The target is the Replication initiator A N-terminal domain-containing protein from Eubacterium.

Target sequence: MLFDYFYGVEAEQYNFIRLPKLLMTQKEYCDISLESKLLYGLLLDRMSSSGKNKWVDEEERVYVIFPLTEIQKMMGVSKKKAMADLSELEEHGLIVRKHRGYRLPDVIYLMNLVA

Starting minibinder sequence: QKLKKTKTKSSPNFTKIIFEFEDMSKSEFMKEAAAEIEELLKKSKEDWVWVKIDVDGDDMQIKIMVYDEDGKPIIVVLERKSKKKKKR

Every structure and outcome here is a computed prediction, not a laboratory measurement.

On this prediction, the binder mutation Trp50Gly would make binding stronger. The tryptophan, in the binder's third strand, lies against target Phe16 and Arg18, whereas glycine only grazes target Phe16 and Ile17. However, its neighbours Val49 and Val51 gain packing against target Leu19 and Ile17, and binder Lys26 gains a salt bridge to target Glu35. Removing the large ring may let the binder strand settle better along the target strand it pairs with. This candidate becomes the working design.

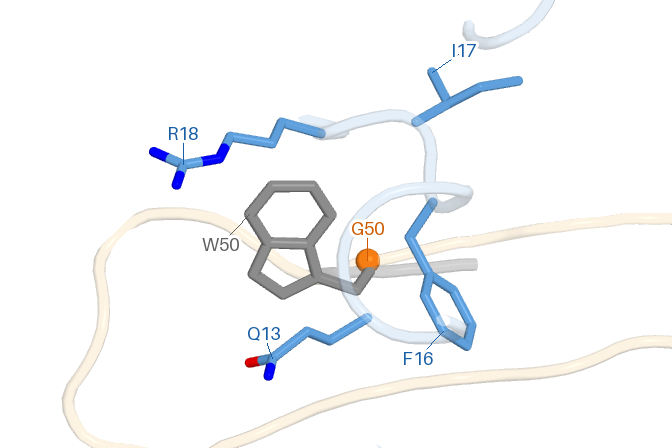
Trp50Gly, with the old side chain in gray, the new residue in orange, and target Gln13, Phe16, Ile17 and Arg18 in blue. Here and below, any dashes link polar atoms that lie close in one sampled model; the text follows the consensus of the predictions, so the two can differ.

With Pro73Glu in place, predicted binding stays level. Neither proline nor glutamate at this fifth-strand position makes steady contact with the target, so the new charge has no evident partner. The mutation is set aside.

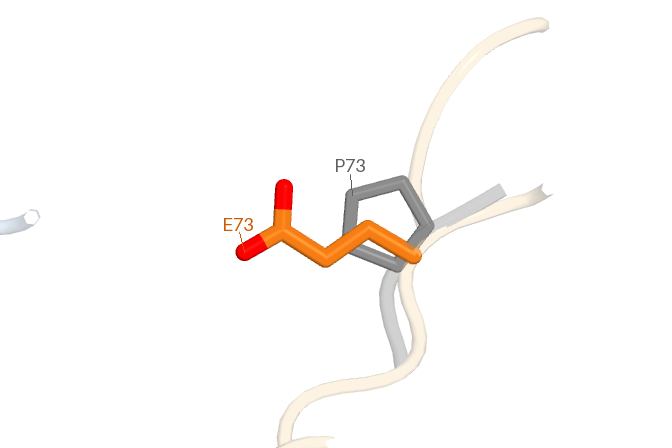
Pro73Glu, with no target residue near enough to be drawn.

Lys16Leu is expected to leave the binder holding the target about as tightly. The lysine, in the second strand, forms a salt bridge with target Glu12, while leucine has no lasting contact. Either that bridge is worth little, or new packing between binder Ile75 and target Phe16 offsets its loss. The working design keeps lysine.

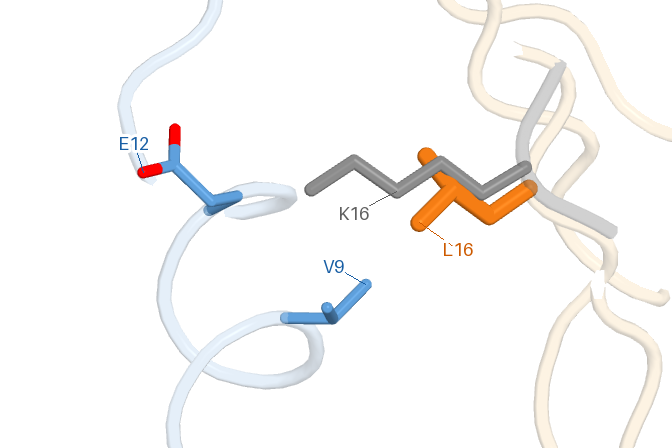
Lys16Leu beside target Val9 and Glu12.

The candidate Lys26Arg + Leu41Val + Pro73Glu is predicted to be affinity-enhancing. In the first helix, Arg26 keeps the lysine's salt bridge to target Glu35 and its hydrogen bonds to the backbone of target Met75 and Gly76. Val41 still rests on target Met24 and Thr25 but loses a backbone hydrogen bond to target Lys21, and Glu73 has no steady partner. Arginine's broad guanidinium group may serve several acceptors more easily, though no one mutation can take the credit. All three enter the working design.

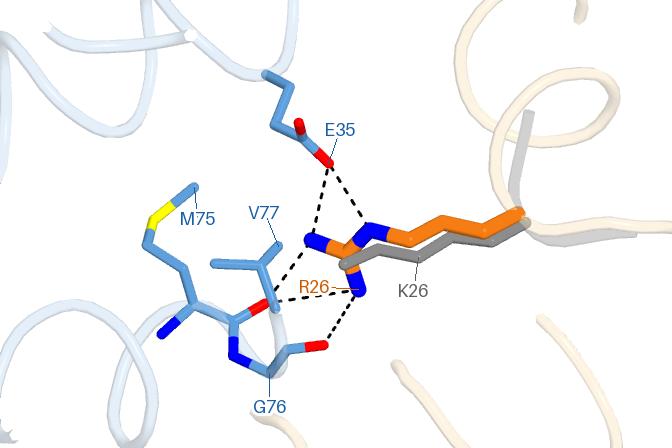
Lys26Arg with target Glu35, Met75, Gly76 and Val77.

As modelled, Lys52Leu + Ile53Val + Ile62Thr would make binding much weaker. In the third strand, position 52 keeps target Phe16 but trades target Asn15 for Tyr14, and the shortened position 53 moves from target Met75 to Leu38. In the fourth strand, polar Thr62 loses the isoleucine's contact with that leucine. Thinner hydrophobic cover over the target's helices is a plausible cause, although the three effects cannot be separated. None is kept.

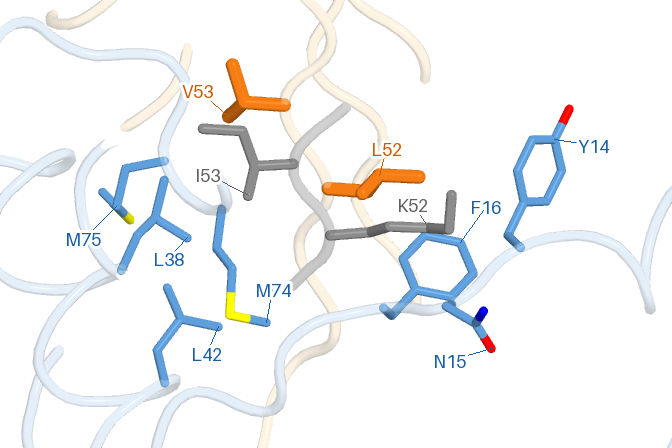
Lys52Leu + Ile53Val among target residues including Tyr14, Asn15, Phe16, Leu38 and Met75.

With Ala34Tyr + Ile37Phe + Val51Leu, computed binding falls. Both new rings on the first helix keep contact with target Leu34 and reach target Met24, and Tyr34 adds hydrogen bonds to target Lys37 and the Cys30 backbone. Leu51 retains its backbone pairing with target Ile17 but loses the valine's packing against target Ile17 and Leu19. The added bulk may disturb the strand's fit by more than the new helix contacts repay. The working design stands.

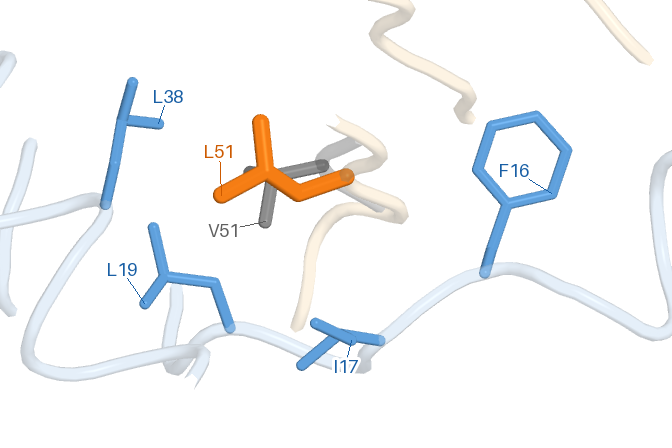
Val51Leu with target Phe16, Ile17, Leu19 and Leu38.

Arg26Ile + Gly50Ser + Lys63Ile is expected to leave the binder attached far less tightly. Ile26 cannot form the salt bridge to target Glu35 or the side-chain hydrogen bonds to the target backbone at Met75 and Gly76. Ser50 now touches target Phe16, which Ile63 in the fourth strand contacts just as lysine does. Losing the polar anchor is a likely cost, but filling position 50 may also contribute. The candidate is dropped.

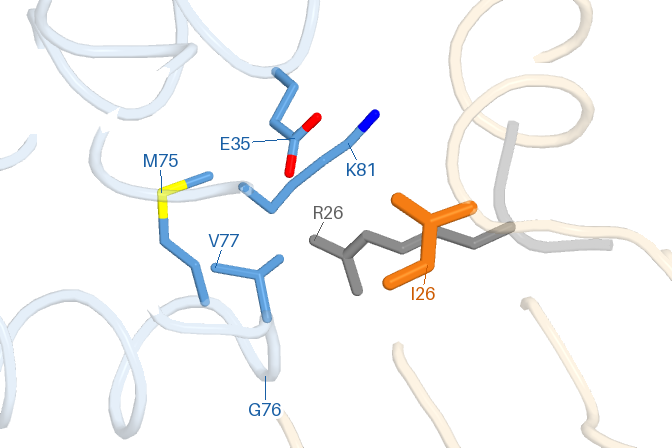
Arg26Ile near target Glu35, Met75, Gly76, Val77 and Lys81.

For Trp48Tyr + Lys52Asp + Asp58Glu, the predicted effect is affinity-reducing. Tyr48, in the third strand, preserves the ring contact with target Arg18, and loop position 58 has no steady target contact in either form. Short, charged Asp52 only brushes target Asn15 and Phe16, against which the lysine's long chain lies. That lost packing may matter, but so may the smaller ring at 48. The working design is unchanged.

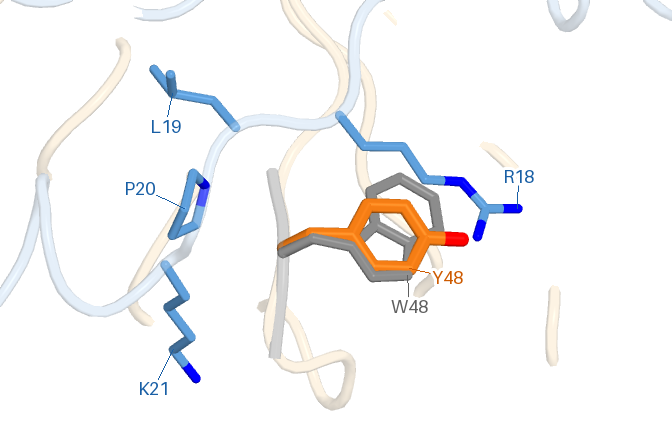
Trp48Tyr with target Arg18, Leu19, Pro20 and Lys21.

On this prediction, Trp48Tyr alone would make binding weaker. Tyrosine keeps target Arg18 and even adds target Leu19 and Pro20, while binder Ser44 and Val49 lose their packing against target Lys21. Tryptophan's larger, electron-rich ring may suit the positively charged arginine better. This mutation could therefore account for the previous candidate's decline without any help from Asp52. Trp48 stays.

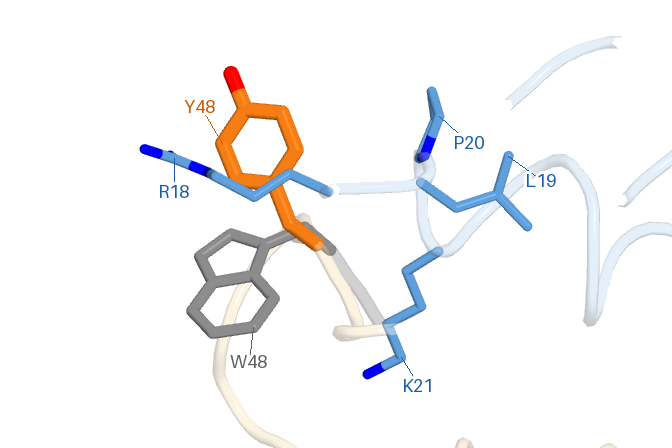
Trp48Tyr as a single mutation, beside target Arg18, Leu19, Pro20 and Lys21.

With Gly50Leu + Lys63Val + Ile74His in place, modelled binding holds about level. Leu50 gains packing against target Phe16, Val63 maintains contact with the same ring, and position 74 in the fifth strand has no steady partner before or after. Binder Val51 loses packing against target Ile17 and Leu38, while binder Ile53 picks up the latter. Position 50 can thus accept a sizeable side chain, at least in this company, but the mutations are not carried forward.

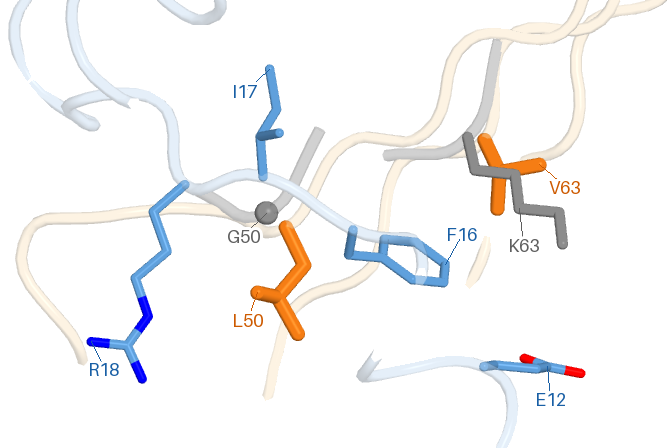
Gly50Leu + Lys63Val with target Glu12, Phe16, Ile17 and Arg18.

Glu46Tyr is predicted to leave the binder gripping the target about as tightly. Both side chains merely skim target Lys21 from a binder loop, which may be why exchanging a charge for a ring matters little. The working design retains glutamate.

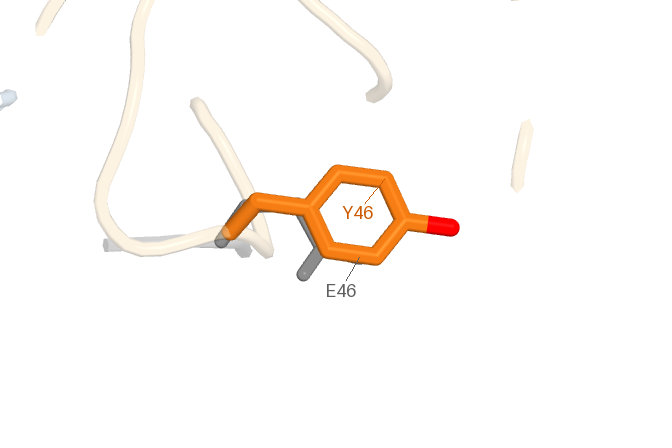
Glu46Tyr, with no target residue close enough to show.

The combination Val49Ser + Gly50Glu + Met65Ile is computed to be strongly affinity-reducing. Ser49 keeps the backbone hydrogen bond with target Leu19 but loses the valine's packing against target Lys21. Glu50 brings a charge up to target Phe16, which position 65 in the fourth strand touches as either methionine or isoleucine. Two polar side chains may be costly to bury along the paired strand, though neither is tested alone. The candidate is discarded.

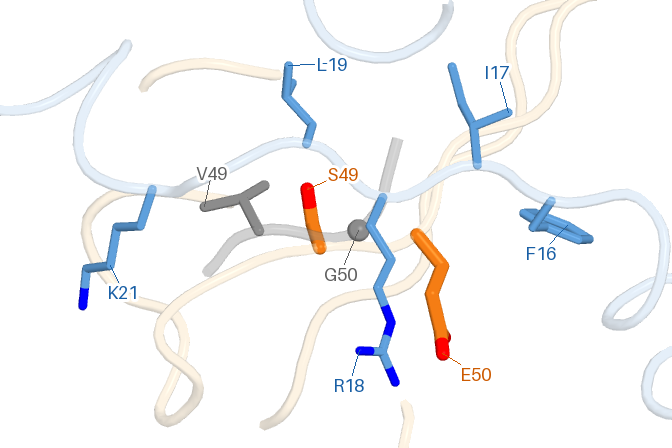
Val49Ser + Gly50Glu along target Phe16, Ile17, Arg18, Leu19 and Lys21.

By this prediction, Arg26Lys + Val49Gln + Val55Ile would make binding far weaker. Lys26 loses the arginine's salt bridge and hydrogen bonds, scarcely reaching target Gly76. Gln49 exchanges packing against target Lys21 for hydrogen bonds to the backbone of target Leu19 and Pro20, and Ile55 in the third strand keeps target Gly76 but loses Met75. Lysine makes the full set of polar contacts in earlier candidates, so its failure here probably reflects the accompanying mutations. None is adopted.

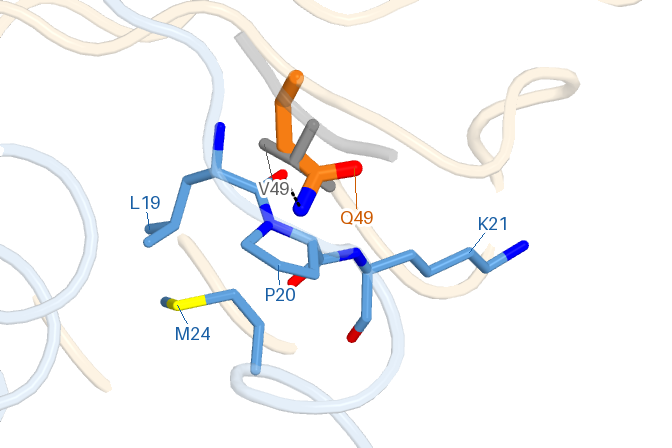
Val49Gln with target Leu19, Pro20, Lys21 and Met24.

With Gly50Val in place, predicted binding falls sharply. Valine presses against target Phe16, while binder Val51 loses packing against target Ile17, and binder Ser44 and Val49 lose theirs against target Lys21. Neither size nor these contacts fully explain the result, since the larger leucine is tolerated with similar losses. Valine's branching next to the backbone may be the problem, or leucine may depend on its companion mutations. Gly50 remains.

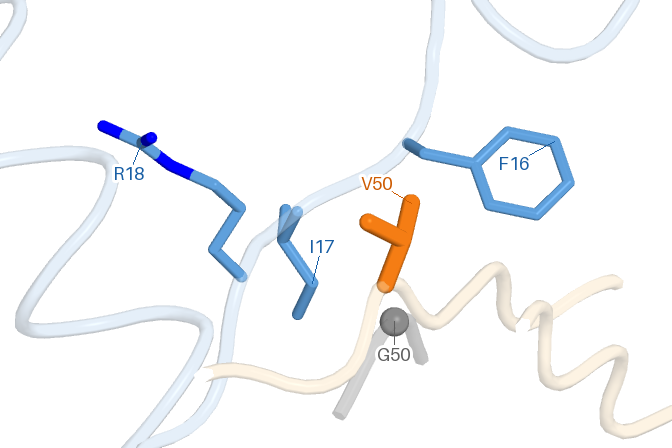
Gly50Val beside target Phe16, Ile17 and Arg18.

Ser11Thr is expected to leave the binder bound about as tightly as before. Neither residue engages the target steadily from this first-strand position, and a new contact between binder Ile53 and target Leu42 brings no evident benefit. Serine is retained.

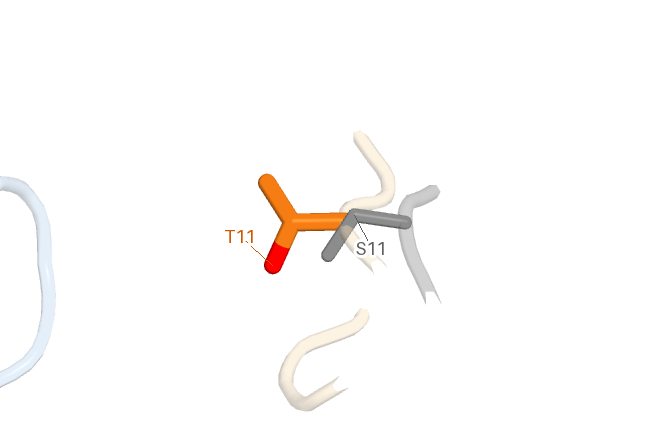
Ser11Thr, with no target residue within drawing range.

The candidate Met30Val + Val41Tyr + Trp48Tyr is modelled as affinity-reducing. On the first helix, Val30 adds target Leu34 to its contact with Glu35, and Tyr41 adds packing and a backbone hydrogen bond to target Lys21. Tyr48 still meets target Arg18, but binder Ile53 and Ile62 lose target Met75 and Leu38, respectively. Because Trp48Tyr is unfavorable alone, the helix mutations need not be harmful, though they fail to rescue it. The candidate is not kept.

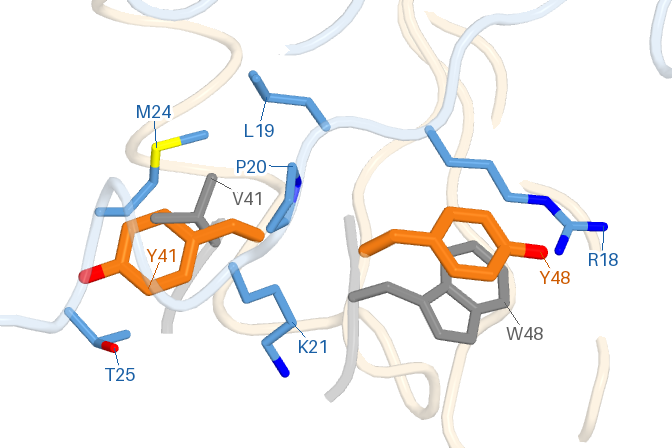
Val41Tyr + Trp48Tyr with target residues including Arg18, Lys21, Met24 and Thr25.

The best design overall carries Lys26Arg + Leu41Val + Trp50Gly + Pro73Glu. It is predicted to bind far better than the start, and its interface is modelled with confidence.

Final sequence: QKLKKTKTKSSPNFTKIIFEFEDMSRSEFMKEAAAEIEELVKKSKEDWVGVKIDVDGDDMQIKIMVYDEDGKEIIVVLERKSKKKKKR

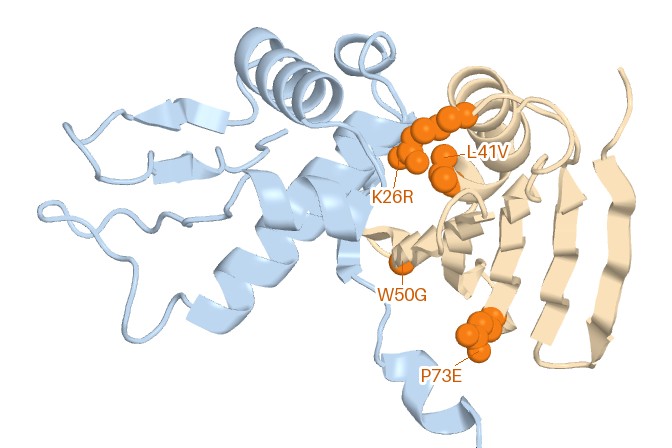
The whole final complex, with the target in pale blue, the binder in pale orange and the side chains that differ from the start as orange spheres.

The predictions favor a binder whose third strand pairs with target Ile17 and Leu19 through the backbones of Val51 and Val49. Along that strand they prefer compact hydrophobic side chains at 49 and 51, tryptophan at 48 against target Arg18, and glycine at 50, with leucine tolerated there in one combination. They also favor a long, positively charged residue at binder position 26, arginine in the best design, linking target Glu35 to the target backbone at Met75 and Gly76.

Around these anchors, the favored design covers target Met24, Leu34, Leu38 and Met75 with the aliphatic binder residues Ala34, Ile37, Val41, Ile53, Val55 and Ile62, and lays binder Lys52 across target Asn15 and Phe16. The clearest things to avoid in the binder are valine or tryptophan at 50 and tyrosine at 48. Combined mutations also argue, less directly, against polar residues at 49 or 62, a hydrophobic residue at 26, and extra bulk at 34, 37 and 51 together, even when it creates new contacts.